Designing a minibinder against an Acidobacteriota rRNA methyltransferase

The target is an rRNA methyltransferase from Acidobacteriota, or possibly one domain of it: MLPVHVVLHQVRSLYNVGSFFRTADGAGVAQVVLSGITARPPRKEIAKTALGAEDSVPWVGVDDLPAWMDTFAGSGGQLAAIETTPAAIDLYDWTPTWPVAVLFGHEVEGLPGDLLARCHVHVRVPMLGTKGSLNVATAGGVVLYELLRKHRHR

The starting binder is a 64-residue miniprotein: MNDIQTAELLIYLLGYRIEQASEYLEAGDVEGLEDVNEKMKRLTKAFEKELPRAIEQVKERRRQ

Predicted starting complex, target first:
């Protein structure tokens, strides 16, 4: 089991949510945390991309994400925002501490500043081409499998 | 976040730290053990406070 919690805050697309479940299943993620407007299983659109992973991956719906984050961090868990803020470090240069929660936000607006301020680290997926970011679920795949690699070599 | 959810998160975190402690004992890792000791102090206090609240919430859900 990978000691990673995946937090999906204000993720609008149900298809993105389902893709996160499939990736989380593949990487052996401990839990998916669904916050704000992020849709929760069961939904047909989630099932279409999750392909049953929403039934195998533990998940929880959380109405008070700051409280969840405070509890997780209070035990020494690391909170990492996946964002392109000026403070963000390169994913491949990041040495996480465990357990870690990785936070993904709204497809357009990202994560709100108050949640970003609560995170111990901001981590970016490096972009070497013309685009400034990836689809959030695609970024999820890159981040989760890099965390799997890092955890194996800890 | 409701009391059952909080208790469930604390249970996960306790289990993670217990497993860490086992690994550090096998390795003789004093710094790791000292770190786990501090984290466990906070976790056990939080769990002792939260579990009665979670019990009451389970009872309330069963009445519904």
């Amino acid at each position: 089991m990978l000691p990673v919690h995946v937090v999906l805050h204000q993720v609008r697309s149900l298809y993105n949510v389902g893709s996160f479940f499939r990736t989380a299943d593949g990487a052996g993620v401990a839990q998916v945390v669904l916050s704000g407007i992020t849709a929760r299983p069961p939904r047909k659109e989630i099932a279409k991309t999750a392909l049953g992973a929403e039934d195998s991956v533990p998940w929880v719906g959380v109405d008070d994400l700051p409280a969840w984050m405070d509890t997780f961090a209070g035990s020494g868990g690391q909170l990492a925002a996946i964002e392109t803020t000026p403070a963000a470090i390169d994913l491949y240069d990041w040495t996480p501490t465990w357990p870690v929660a990785v936070l993904f936000g709204h497809e357009v607006e990202g994560l709100p500043g108050d949640l970003l301020a609560r995170c111990h680290v901001h981590v970016r997926v490096p972009m070497l081409g013309t685009k400034g970011s990836l689809n959030v679920a695609t970024a999820g795949g890159v981040v989760l499998y890099e965390l799997l690699r890092k955890h194996r070599h800890r | 976040m409701n009391d059952i959810q909080t208790a469930e998160l604390l249970i996960y975190l306790l289990g993670y730290r217990i497993e860490q402690a086992s690994e550090y004992l096998e390795a003789g890792d004093v710094e790791g053990l000292e770190d786990v000791n501090e984290k466990m102090k906070r976790l056990t206090k939080a769990f002792e406070k939260e579990l009665p609240r979670a019990i009451e919430q389970v009872k309330e859900r069963r009445r519904q």

The site includes a target helix carrying W68, T71, F72 and S75, the loop just after it at G76, strand residues H5, V60 and G61, and loop residues P3, A30, W98 and P99. The binder's first helix makes most of the contact, and its second helix meets target G74 to G76 through K39, R42 and L43. All structures and outcomes here are model predictions, with no experiment behind them.

Each variant makes one swap in the current lead, the best design up to that point, and is compared with it. The starting binder is the first lead.

The first swap is M1→Y, and its predicted effect is negative. At the binder's N-terminus, methionine rests against target W68. Tyrosine keeps that contact and also reaches target V62, D64 and A67, while binder R17 gains a hydrogen bond to the backbone of target W98. The contacts do not explain the loss, but they show that touching more of the target need not help.

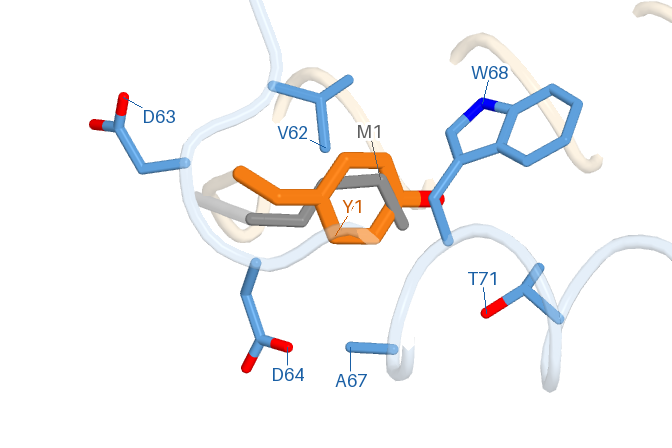
M1→Y near target V62, D64, A67 and W68, with the old side chain in gray, the new one in orange and target residues in blue. In every panel, a dashed line is a polar contact in that particular model; the description keeps to bonds found in a majority of the models.

With Q5→E, predicted affinity is much lower. The glutamine, in the binder's first helix, lies against target V60 and hydrogen-bonds to the backbone of G61. With glutamate, the model cannot place the binder reliably. Glutamate has nearly the same shape but carries a negative charge and lacks the amide's hydrogen-bond donor, so either difference could be responsible.

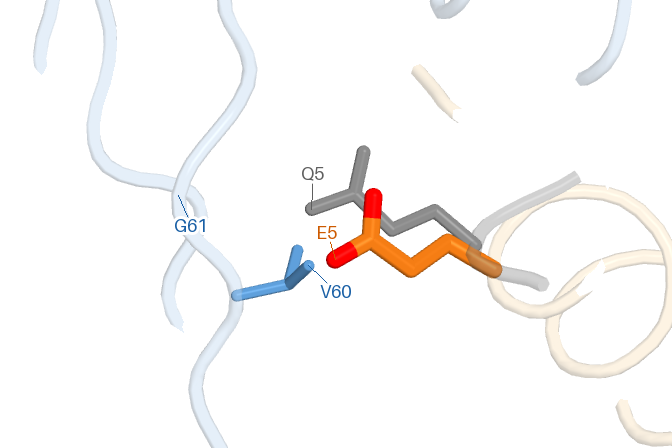
Q5→E beside target V60 and G61.

Q5→R reduces predicted binding. Arginine only grazes target G61, losing both the V60 contact and the backbone hydrogen bond, although binder R17 again finds the target's W98 backbone. Taken with the glutamate result, this suggests that the strand suits a neutral amide of glutamine's length better than either charged replacement.

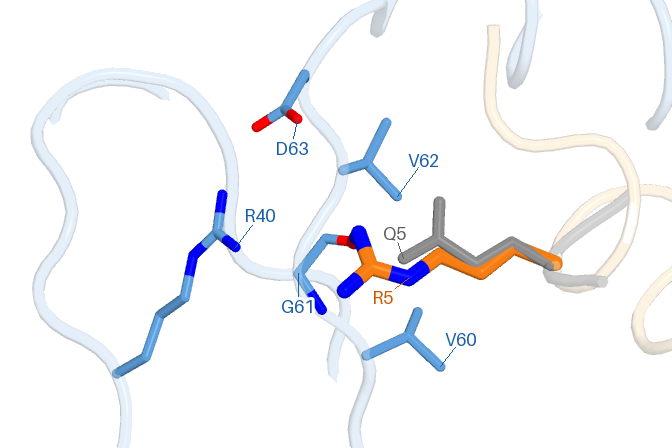
Q5→R with target V60, G61 and V62 among the surrounding residues.

The Y12→H variant is far inferior by the score. Binder Y12 sets its ring against target H5 and A30, and with histidine no dependable complex emerges. The smaller, more polar ring probably cannot cover this patch as tyrosine does.

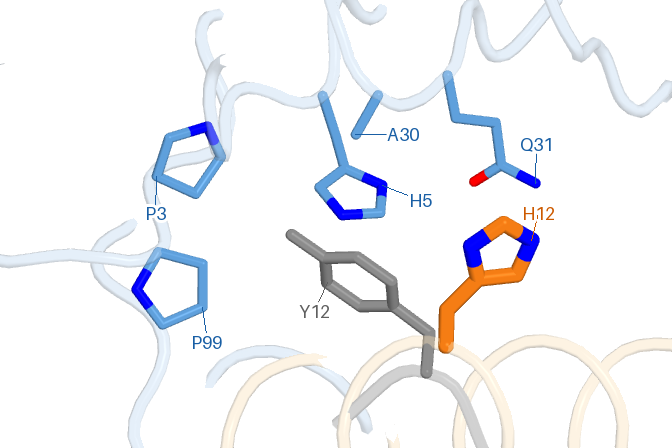
Y12→H near target P3, H5, A30 and P99.

For R17→V, the predicted effect is strongly negative. The arginine reaches from the binder's first helix to hydrogen-bond with the backbone of target G76. Valine is short, has no side-chain donor and is less comfortable in a helix. The binder's position becomes uncertain, so there are no new contacts to examine.

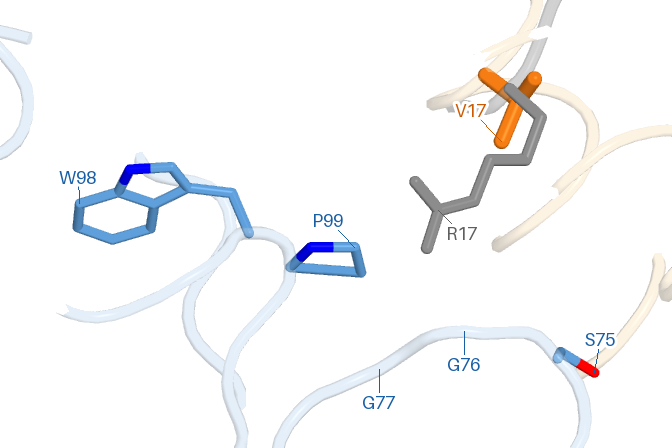
R17→V facing target S75, G76, W98 and P99.

R17→K also lowers predicted affinity sharply. Lysine keeps the positive charge and much of the length, yet the model again fails to settle on a bound arrangement. Charge alone evidently does not replace arginine's link to the target's G76 backbone.

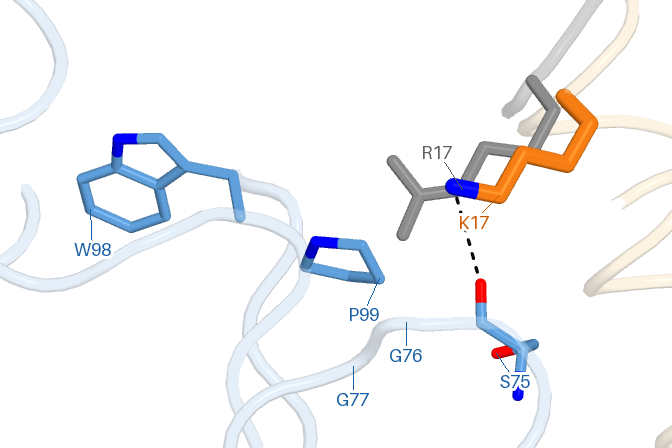
R17→K next to target G76, G77, W98 and P99.

With R17→M, predicted binding is greatly reduced. Methionine is long and flexible but cannot donate the hydrogen bond to target G76, and the docking is once more unreliable. In the starting design, the interface seems to depend heavily on this arginine.

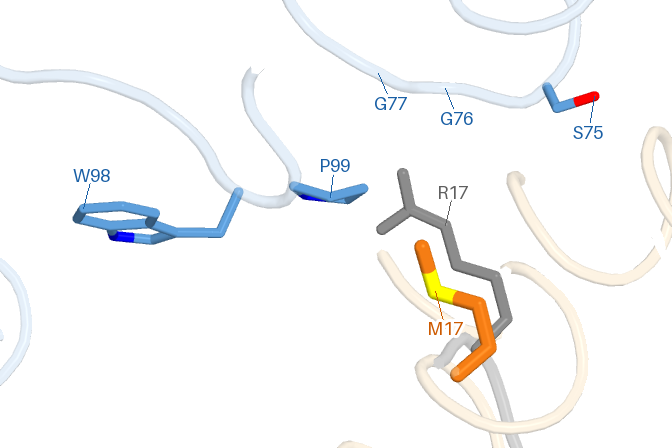
R17→M alongside target S75, G76, W98 and P99.

L9→Q is inferior by the score. The leucine, in the binder's first helix, sits against W68 and T71 of the target helix. Glutamine retains these contacts, adds F72 and hydrogen-bonds to the W68 backbone, while binder Y12 picks up target P99. A likely reading is that the new bond does not repay the cost of burying a polar amide beside aromatic rings.

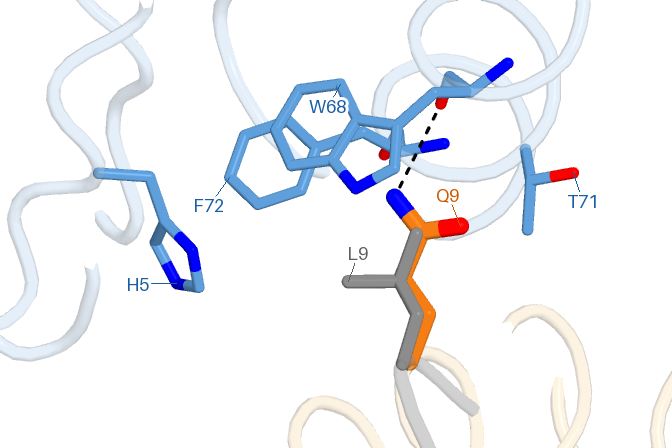
L9→Q with target H5, W68, T71 and F72.

M1→L gives lower predicted affinity. Leucine is hydrophobic too, but it loses methionine's contact with target W68 and finds no lasting partner. Since tyrosine keeps that contact and still does worse, touching W68 cannot be the whole explanation. Methionine's flexible, unbranched chain may simply fit best. The starting binder remains the current lead.

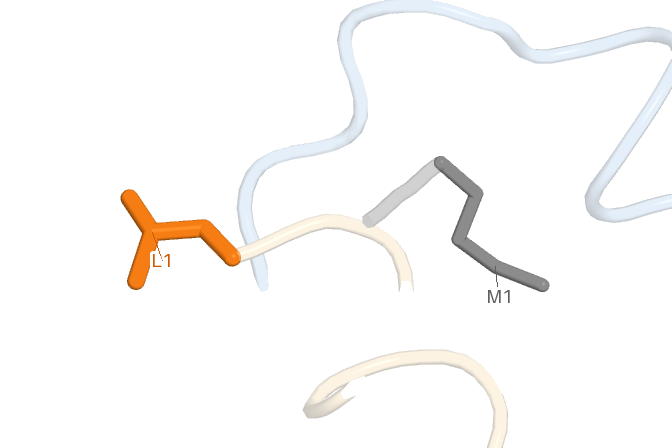
M1→L, with the old binder laid onto the new pose and no target residue close enough to be drawn.

L43→A improves predicted binding. In the binder's second helix, leucine presses against target S75, whereas alanine only brushes it. Elsewhere, binder Y12 gains contact with target P99, and binder R17 adds a hydrogen bond to the target's W98 backbone. Removing bulk may let the binder settle more comfortably, though both added contacts have also appeared separately in inferior variants and are no guarantee of a gain. The swap is carried forward, and this variant becomes the current lead.

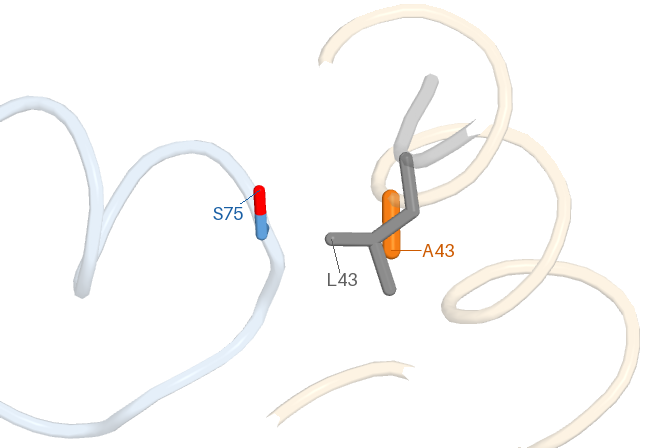
L43→A opposite target S75.

The predicted effect of L13→T is negative. Binder L13 lies against target F72 and S75. Threonine touches both and adds a hydrogen bond to S75, and binder A43 makes firmer contact with that serine. As at position 9, a polar replacement gains a bond and still loses ground, plausibly because it offers less nonpolar surface to F72. Threonine is also a poorer helix former than leucine.

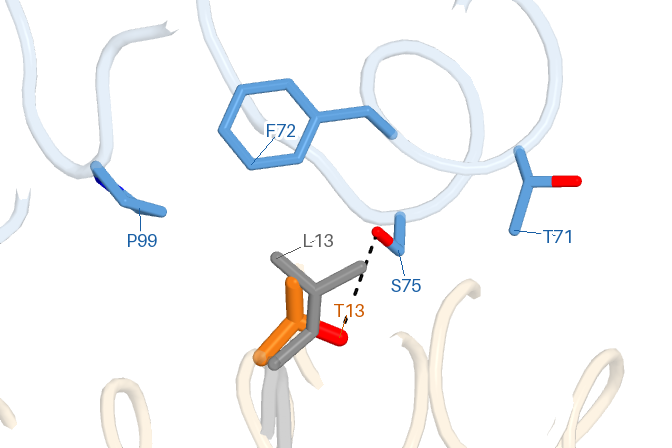
L13→T among target T71, F72, S75 and P99.

R17→M, now made with A43 present, leaves predicted binding essentially unchanged. Arginine's hydrogen bonds to the backbones of target G76 and W98 disappear, methionine makes only glancing contact with S75, and binder Y12 loses target P99. The same swap was very costly with L43, so the smaller residue at 43 appears to make the binder less reliant on arginine, though the contacts do not show how. The current lead keeps R17.

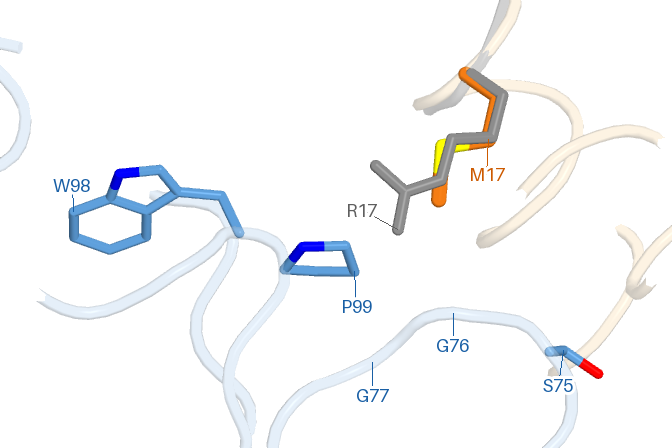
R17→M in the binder carrying A43, near target S75, G76, W98 and P99.

With R17→Y, predicted affinity is much higher. In place of arginine's bonds to target G76 and W98, tyrosine hydrogen-bonds to the backbone of S75 and rests against P99. Binder K39 now bonds to the target's W98 backbone, while binder Y12 gives up its P99 contact. Aromatic rings pair well with proline, and tyrosine probably succeeds by combining that surface with a hydroxyl able to reach the backbone, a combination none of the other residues tried here offers. The current lead now carries both A43 and Y17.

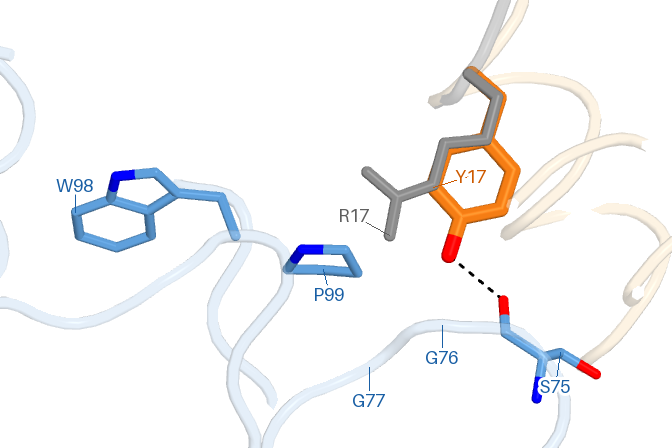
R17→Y with target S75, G76, W98 and P99.

K39→R is inferior by the score. From the binder's second helix, lysine lies against target G76 and hydrogen-bonds to the W98 backbone. Arginine keeps both interactions and adds a bond to the G76 backbone, so the contacts give no clear reason for the decline. Its bulkier tip may be harder to accommodate between these loops.

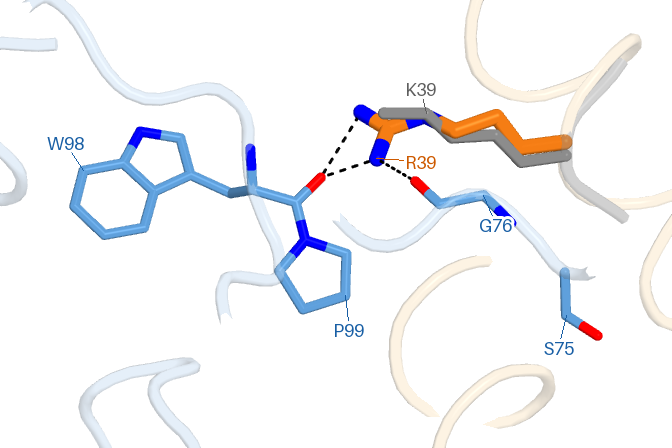
K39→R near target S75, G76, W98 and P99.

Predicted binding is reduced by L10→H. The leucine, in the binder's first helix, contacts target T71. Histidine instead meets S75, touching it and forming a hydrogen bond. Giving up a nonpolar contact for a bond to this serine seems a poor trade, since a hydroxyl can also be satisfied by water.

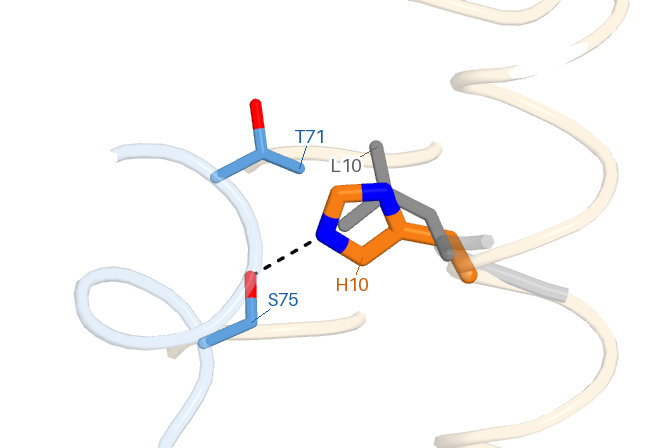
L10→H beside target T71 and S75.

L9→K has a strongly negative predicted effect. In the current lead, binder L9 nestles against target W68, T71 and F72, and with lysine the model finds no convincing placement. This fits the glutamine result: the patch appears to favor a hydrophobic residue, and burying a charge would be costlier than burying a neutral amide.

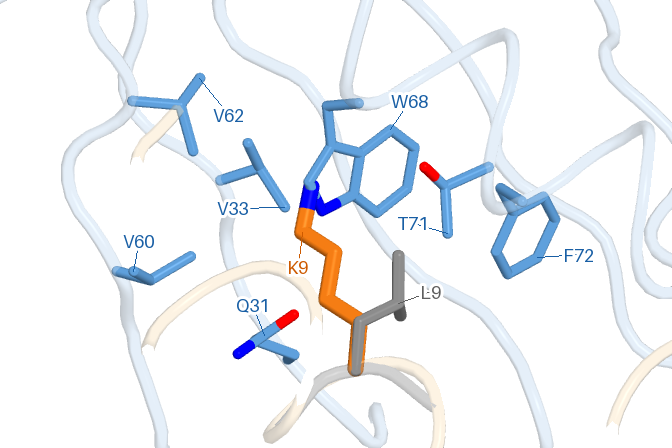
L9→K, with the variant laid onto the earlier design's pose, near target V60, V62, W68, T71 and F72.

With E23→K, predicted affinity is about the same. Binder E23, further along the first helix, forms a salt bridge with target R154, and lysine puts a like charge near that arginine instead. Such tolerance suggests that the pair contributes little, perhaps because water screens it or the flexible side chains can move apart. The current lead keeps E23.

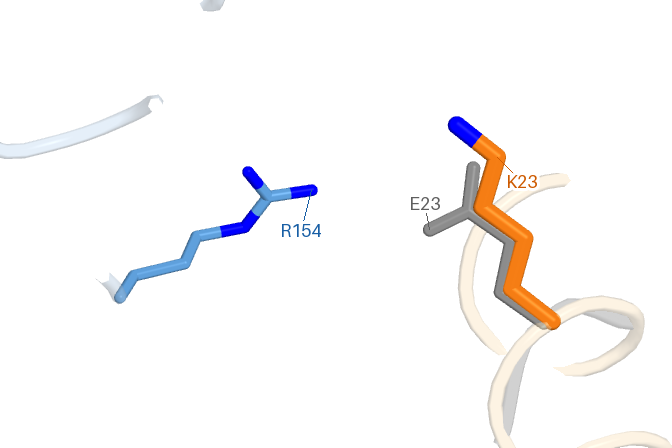
E23→K next to target R154.

The best design overall carries L43→A and R17→Y. It is far superior to the starting binder by the score, and its interface is predicted with confidence: MNDIQTAELLIYLLGYYIEQASEYLEAGDVEGLEDVNEKMKRATKAFEKELPRAIEQVKERRRQ

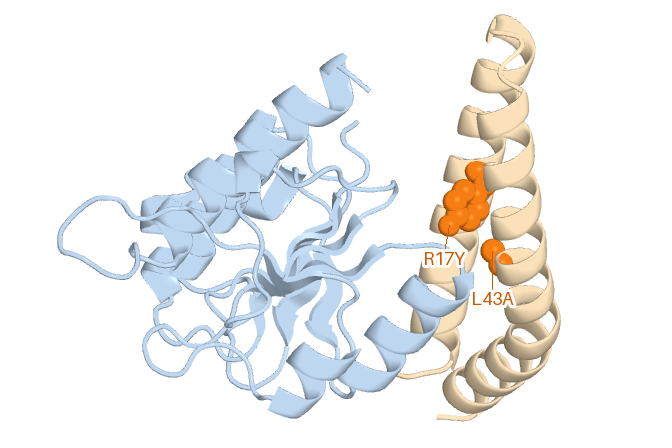
The final complex, with the target in pale blue, the binder in pale orange and the side chains that differ from the start as orange spheres.

For this target, the predictions favor a binder helix that presents nonpolar side chains to W68, T71 and F72. Leucine is preferred at binder positions 9, 10 and 13 over every polar replacement tried, even those that add a hydrogen bond, and lysine at 9 is especially unfavorable. Methionine is the best residue tried at position 1, beside target W68. Position 5 favors neutral glutamine for target V60 and the G61 backbone, and position 12 favors tyrosine over histidine against target H5 and A30.

Around target S75, G76, W98 and P99, the predictions favor tyrosine at binder position 17, a small alanine at 43 and lysine over arginine at 39. Tyrosine at 17 was tried only with A43, so the two are best kept together. Binder Y16, against target P3, W98 and P99, and binder R42, bonded to the backbones of target A73 and G74, also belong to the final interface but were never varied. The charge at position 23 appears to matter little. The main things to avoid, by these predictions, are charge at positions 5 and 9, leucine's bulk at 43, and trading a good nonpolar fit for an extra hydrogen bond.